Shaping a nanobody against UbiX

The starting design is a nanobody modelled against the flavin prenyltransferase UbiX from Planctomycetota. Every structure and binding outcome here is a computed prediction, and none has been measured.

The target: MITGIRIARAYGRRVRCGMRFVLGISGASGACFPLRLLDVLCPEHEVHVVVSDYGKRLLHDEGPGVDALARPGVVMHPHKDVGASIASGSFRHDGMVVLPCSSTSLAAIATGAGSNLLCRAAMVTMKERRRLILCHRETPLSLVDIENMRQVTLAGAVVCPLNPGYYLQPTSIDDLVDFLVARILDLLGVEHDVGRRWN

The starting nanobody: QVQLQESGGGLVQAGGSLRLSCAASGSIFSDLGMGWYRQAPGKQRELVAHSNKKGKIYYADSVKGRFTISRDNAKNTVYLQMNSLKPEDTAVYYCNAEILDEDDILESYWGQGTQVTVSS

Predicted starting complex, target first:
């Protein structure tokens, strides 16, 4: 058996062994999103996590703290460790998500000016033509935000802003979180049952 | 610098209850995000429950409905009420505190741990 692929133990489906992802957490509102994404991905999938300094503040202010990210399936990387494996093109992964993506991180990725591990991993992901999903959160948008979104899109990233749809008749904040997490999982190519989806 | 002292661990039969206490000193208690983590032999430390400084509460799925975190501001103490205990809850339980310092650097503090053992 190569790559860990198994023919499905369930009716009629191929079931792939766990995928490998990179998750960047930066300082925009929305700590609930990366926590929910990890709950869905782990432990089946391996997730390499890097948190910016302002991302740590986000988790402190809105969430259960940075230490709560640790769980089976998670590999934590210090954001100042620019020599970490996720900063190398030889580290193969199935996609990177920046969730939330702050305007500062978006700008750094768009221009190549970032020096921390989160931004380096994102820039490597783009140059290797791997999936990069930038979940920007800001309202209203500045012209600078819009220009940076254009630039990363031209470079091959997907801008997936934290703008939920309402057509699935949400009745709680958790429904809105699941809407966006489901879209992120779809962009990553992950099989899931998150949210109200017609399958 | 925040100092944390846990108490209340011990040996209990499955189905029983324990209440853990963590007294905090060295900072304004209302500025602390407070939580409980546990570590079983050979396993990673994992979140059990967390109460952030704004009062939002988080539980691990494995303890929802059985464990309750609460705070007593007069005593600068956070509690973990553990009901319907199972052998899989056996671990060292650590109190955790988080605070942003004056330079917006996140500081994390840990107690020494208290053993909880649940026999079948």
């Amino acid at each position: 058996m190569i790559t860990g692929i198994r023919i499905a133990r369930a009716y009629g489906r191929r079931v792939r062994c766990g995928m490998r992802f990179v998750l960047g957490i930066s300082g925009a509102s929305g700590a609930c999103f990366p926590l929910r994404l990890l709950d869905v991905l782990c432990p089946e999938h391996e997730v390499h996590v890097v948190v910016s300094d302002y991302g740590k503040r986000l988790l402190h202010d809105e969430g259960p703290g940075v230490d709560a990210l640790a769980r089976p399936g998670v590999v934590m990387h210090p954001h100042k460790d620019v020599g970490a494996s996720i900063a190398s093109g030889s580290f193969r992964h199935d996609g990177m998500v920046v969730l939330p993506c702050s305007s500062t991180s978006l700008a750094a990725i768009a221009t190549g000016a970032g020096s921390n591990l989160l931004c380096r991993a994102a820039m490597v992901t783009m140059k290797e033509r791997r999936r990069l999903i930038l979940c920007h959160r800001e309202t209203p948008l500045s012209l600078v935000d819009i220009e940076n979104m254009r630039q990363v899109t031209l470079a091959g990233a997907v801008v997936c802003p934290l703008n939920p749809g309402y057509y699935l008749q949400p009745t709680s904040i958790d429904d809105l979180v699941d809407f966006l997490v489901a879209r992120i999982l779809d962009l990553l190519g992950v099989e899931h049952d998150v949210g109200r989806r017609w399958n | 610098q925040v100092q944390l002292q846990e108490s209340g661990g011990g040996l209990v039969q499955a189905g029983g209850s324990l209440r853990l206490s963590c007294a905090a000193s060295g900072s304004i208690f209302s500025d602390l995000g407070m939580g409980w983590y546990r570590q079983a032999p050979g396993k990673q430390r994992e979140l059990v429950a967390h109460s952030n400084k704004k009062g939002k509460i988080y539980y691990a799925d494995s303890v929802k409905g059985r464990f309750t975190i609460s705070r007593d501001n007069a005593k600068n103490t956070v509690y973990l009420q553990m009901n319907s205990l199972k052998p899989e809850d056996t671990a060292v339980y650590y109190c955790n505190a988080e605070i942003l310092d004056e330079d917006d650097i996140l500081e994390s503090y840990w107690g020494q741990g208290t053993q909880v053992t649940v026999s079948s």

Residues are numbered sequentially along each chain, with no antibody numbering scheme. The nanobody sits across two helical stretches of the target and the loop between them. From CDR2, His50 and Tyr58 lie against that loop, around target Pro64, while Lys53 forms a salt bridge with target Asp61. From CDR3, Leu100 and Leu106 pack on target His60, Asp104 pairs with target Arg57, and Glu98 and Ser108 reach target Val66 and Asp67 respectively. Framework residues Tyr37, Leu47 and Trp110 cover target Asp67 and Ala68.

Each round makes one or more swaps in the parent, the best binder so far.

1. Suppose N52Q is introduced: what happens to binding? It would probably weaken. The binder's Asn52 only grazes the target from His60 to Gly63. The longer glutamine hydrogen-bonds to the backbone of Asp61, Glu62 and Gly63 and packs on Glu62, while binder Glu98 picks up a backbone bond to target Asp67. These added contacts don't explain the decline, and the parent stays.

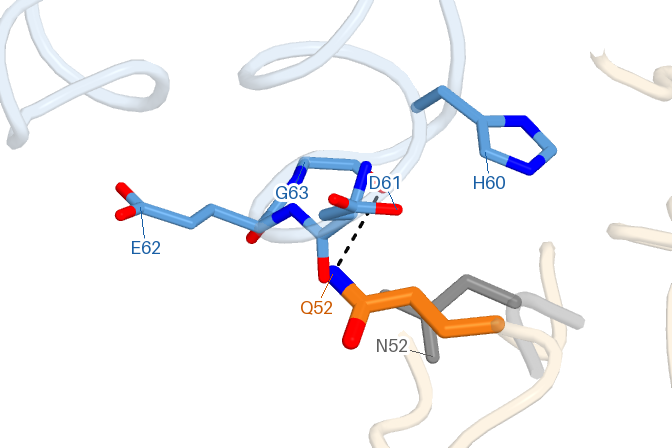
N52Q beside target His60, Asp61, Glu62 and Gly63, with the old side chain gray, the new one orange and target residues blue. Only one of the repeated predictions is pictured each time, with dashes for its possible hydrogen bonds; a bond that most other predictions lack is treated as absent in the text.

2. How does S108L fare against the parent? Far worse, by prediction. Ser108 in CDR3 hydrogen-bonds to target Asp67, and with leucine there the model finds no convincing way to dock the binder. Replacing a small hydroxyl with a bulky hydrocarbon plausibly crowds the carboxylate and deprives it of a partner.

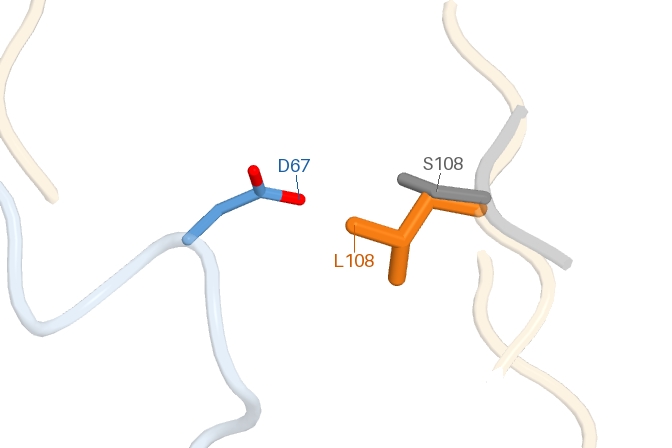
S108L overlaid on the parent's pose, near target Asp67.

3. Does L106N make the binder bind better? No, predicted binding falls sharply. Leu106 in CDR3 rests on target His60 and Val66, and the asparagine variant has no reliable pose. A polar amide is probably a poor substitute against a ring face and a nonpolar side chain.

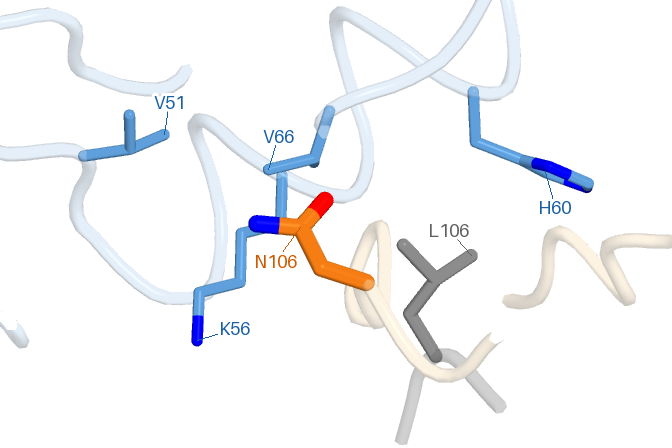
L106N on the parent's pose, with target Val51, Lys56, His60 and Val66.

4. Is binding gained or reduced with N52T? Reduced, in the model. Where the binder's asparagine brushes target His60 through Gly63, threonine brushes only Gly63. Since glutamine also does worse, this CDR2 position may favor asparagine's particular reach and shape.

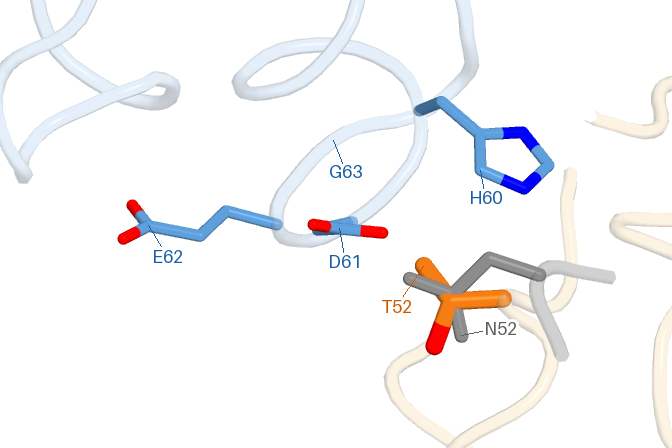
N52T beside target His60, Asp61, Glu62 and Gly63.

5. Which direction does binding move with Y58S, L100V and S108K together? Steeply downward, the prediction says. In the parent, Tyr58 packs on target Gly63 and Pro64 and bonds to the Glu62 backbone, Leu100 packs on Arg57 and His60, and Ser108 bonds to Asp67. The variant shrinks both packing residues, lengthens the serine and cannot be placed confidently. No single swap can be blamed.

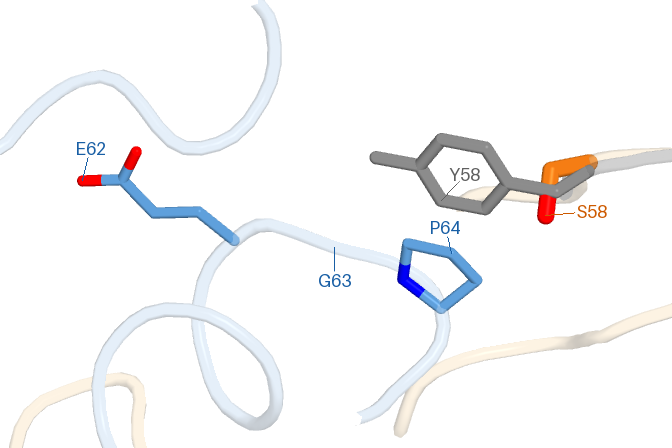
Y58S on the parent's pose, with target Glu62, Gly63 and Pro64.

6. What would N52Y do to binding? It would likely weaken it greatly. Asparagine's light touch on the target gives way to no trustworthy pose at all. A tyrosine ring may be too large to fit beside the target backbone near Gly63, so Asn52 stays.

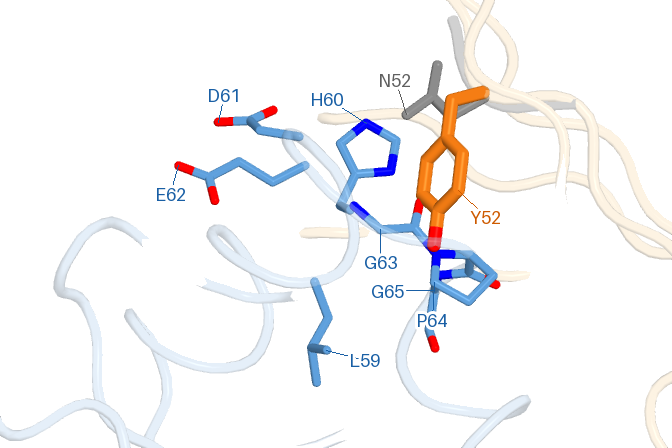
N52Y on the parent's pose, with target residues Leu59 through Gly65.

7. How does a variant with Y58R, I99V and L100F compare? It is predicted to fare much worse. The binder's Tyr58 ring on target Gly63 and Pro64 becomes a flexible, charged chain. Meanwhile Ile99, which skims target His60, shrinks, and Leu100, on Arg57 and His60, grows. No dependable complex emerges, and this round alone cannot separate the three effects.

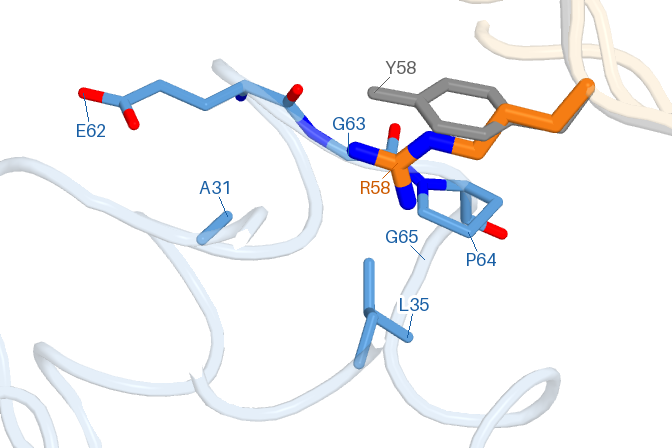
Y58R on the parent's pose, with target Ala31, Leu35 and Glu62 through Gly65.

8. Does L106K improve binding? No, it is expected to bind far worse. The leucine's packing on target His60 and Val66 gives way to an uncertain pose. Both asparagine and lysine have fared badly here, which suggests that this patch prefers a nonpolar partner.

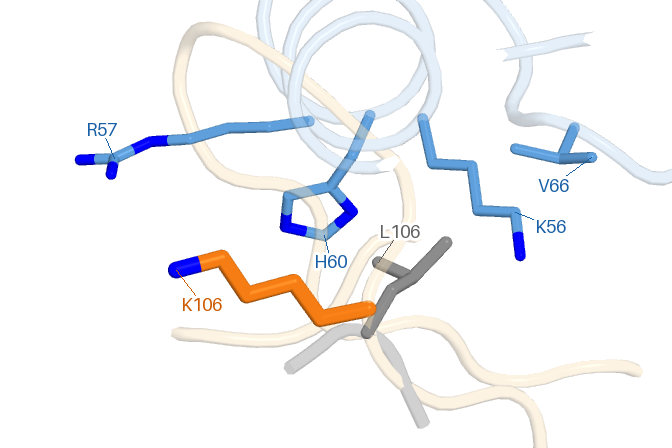
L106K on the parent's pose, with target Lys56, Arg57, His60 and Val66.

9. Is binding gained or reduced with K53R? Gained, according to the model. Arginine keeps this CDR2 position's salt bridge to target Asp61 and adds packing on His60, perhaps because its broad, flat tip can do both jobs. Elsewhere, binder Lys54 settles against Asp61 and Glu98 bonds to the backbone of target Asp67. This variant becomes the parent.

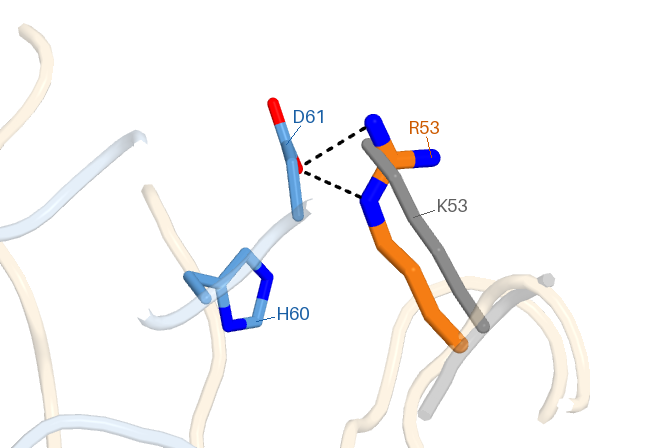
K53R with target His60 and Asp61.

10. Which way does binding move with H50L? Far downward, by prediction. His50 in CDR2 both packs on target Pro64 and hydrogen-bonds to its backbone. Leucine's side chain cannot make that bond, which may be why the variant finds no settled position.

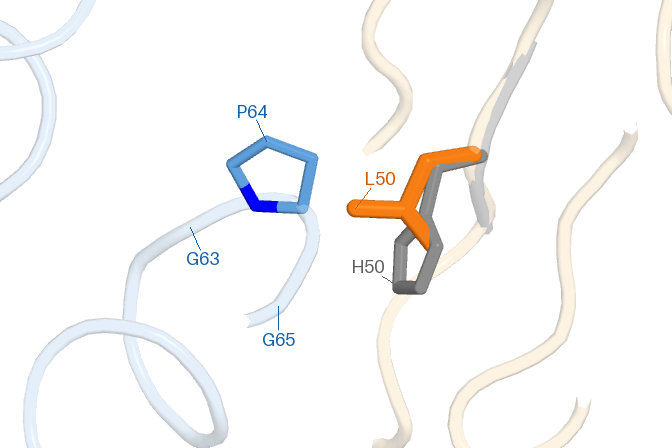
H50L on the parent's pose, with target Gly63, Pro64 and Gly65.

11. Suppose E98R goes in: what follows? Binding would probably drop a long way. Glu98 in CDR3 sits close to the like charge of target Asp67, so reversing its charge looks helpful on paper. But it also packs on Gly65 and bonds to the backbone of Val66 and Asp67. A carboxylate can accept hydrogen bonds from backbone amides and arginine cannot, a likely reason the variant lacks a credible pose.

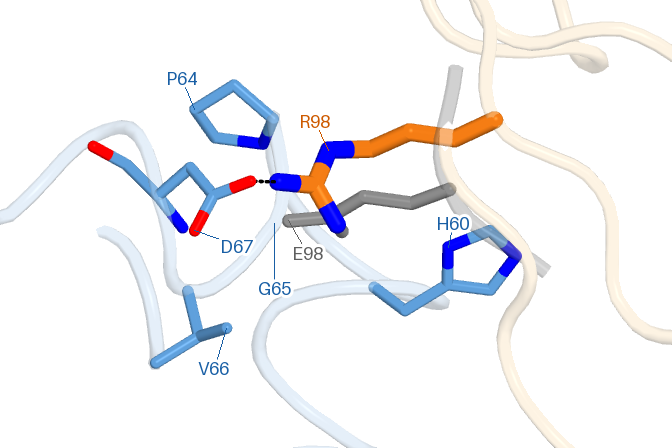
E98R with target His60 and Pro64 through Asp67.

12. How does L100F alone fare against the parent? Better, in the prediction. Leucine packs on target Arg57 and His60, and phenylalanine keeps those contacts while reaching Lys56. A broad ring probably suits this helix face, with its histidine and long basic side chains. The swap is carried forward, and the result suggests that round 7's trouble lay with its other swaps or their combination.

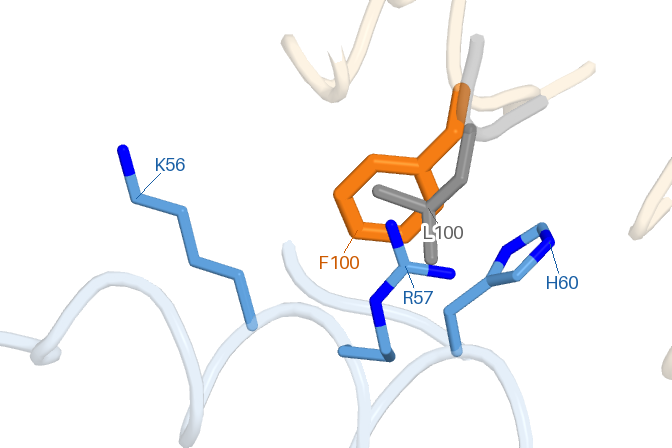
L100F with target Lys56, Arg57 and His60.

13. Do F100E, D104W and S108R together improve binding? No, modelled binding is far weaker. These CDR3 swaps remove the ring on target Lys56, Arg57 and His60, the salt bridge to Arg57, and the hydroxyl that bonds to Asp67. The new charges look complementary to the target, yet the binder cannot be docked with confidence. Any of the swaps could be responsible.

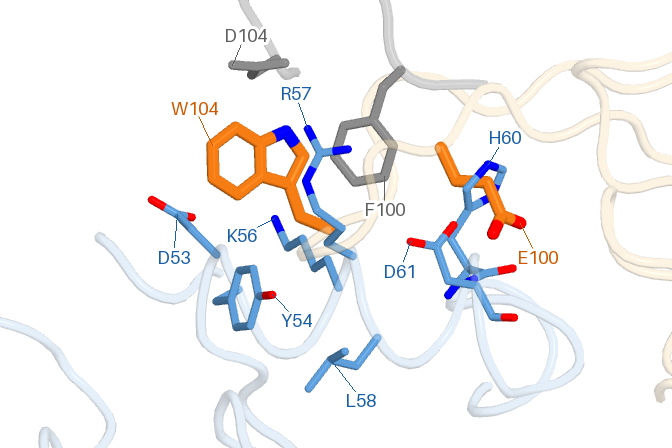
D104W and F100E on the parent's pose, with target Asp53, Tyr54, Lys56, Arg57, Leu58, His60 and Asp61.

14. Is binding gained or reduced with Y58N, N96P and D104P? Greatly reduced, the model predicts. The binder gives up its ring on target Gly63 and Pro64, Asn96's hydrogen bond to target Asp67, and Asp104's salt bridge to target Arg57. The prolines may also distort CDR3. With no reliable pose, the causes stay tangled.

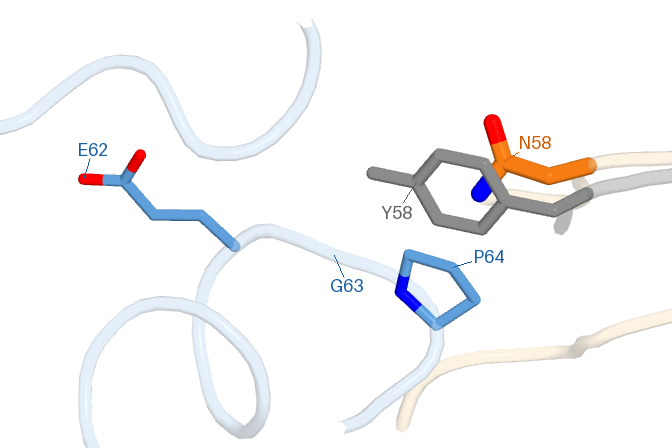
Y58N on the parent's pose, with target Glu62, Gly63 and Pro64.

15. Which direction does binding move with Y58F, I99V and I105E? Upward, by prediction. Phe58 loses tyrosine's bond to the target Glu62 backbone but still packs on Gly63 and Pro64. Val99 skims target His60 much as isoleucine does. Glu105 forms a salt bridge with target Lys80, where isoleucine had no steady contact. Elsewhere, binder Glu98 gains packing on target Val66 and Leu106 on Lys56, while Leu47 leaves Pro64. The salt bridge is a tempting explanation, but no variant isolates it. All three swaps are kept.

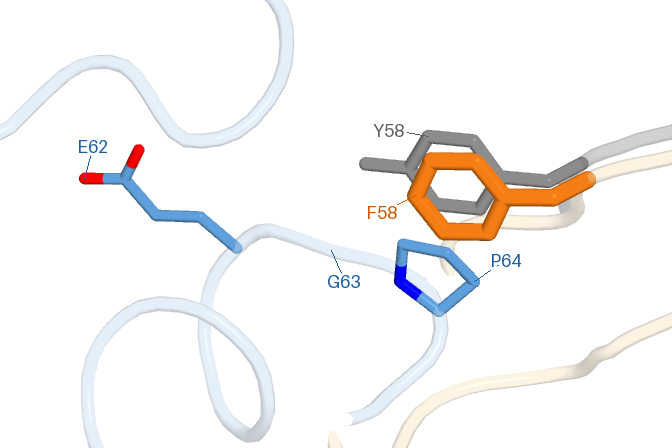
Y58F with target Glu62, Gly63 and Pro64.

The best design carries K53R, Y58F, I99V, L100F and I105E. It is predicted to bind far better than the start, with a confidently modelled interface.

The final nanobody: QVQLQESGGGLVQAGGSLRLSCAASGSIFSDLGMGWYRQAPGKQRELVAHSNRKGKIFYADSVKGRFTISRDNAKNTVYLQMNSLKPEDTAVYYCNAEVFDEDDELESYWGQGTQVTVSS

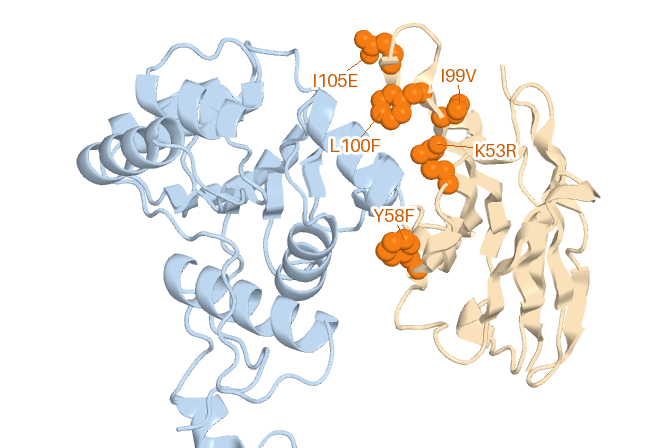
The final complex, with the target pale blue, the binder pale orange and side chains that differ from the start as orange spheres.

So what does this target want? Along its helix from Lys56 to Asp61, the predictions favor an aromatic ring at binder position 100, an arginine at 53 to engage both His60 and Asp61, and a nonpolar leucine at 106 that also covers target Val66.

Around the target's Pro64 loop, they favor His50, Asn52 and a ring at 58, where the hydroxyl appears dispensable. Near target Val66 and Asp67, they favor the hydrogen bonds of Glu98 and a small Ser108, with Asn96, Tyr37 and Trp110 alongside. Acids at 104 and 105 pair with target Arg57 and Lys80, though neither these nor position 58 were tested alone.

The predictions argue against polar side chains at 106, bulk at 52 or 108, and trading away the backbone hydrogen bonds at 50 or 98, even for a charge that looks like a better match.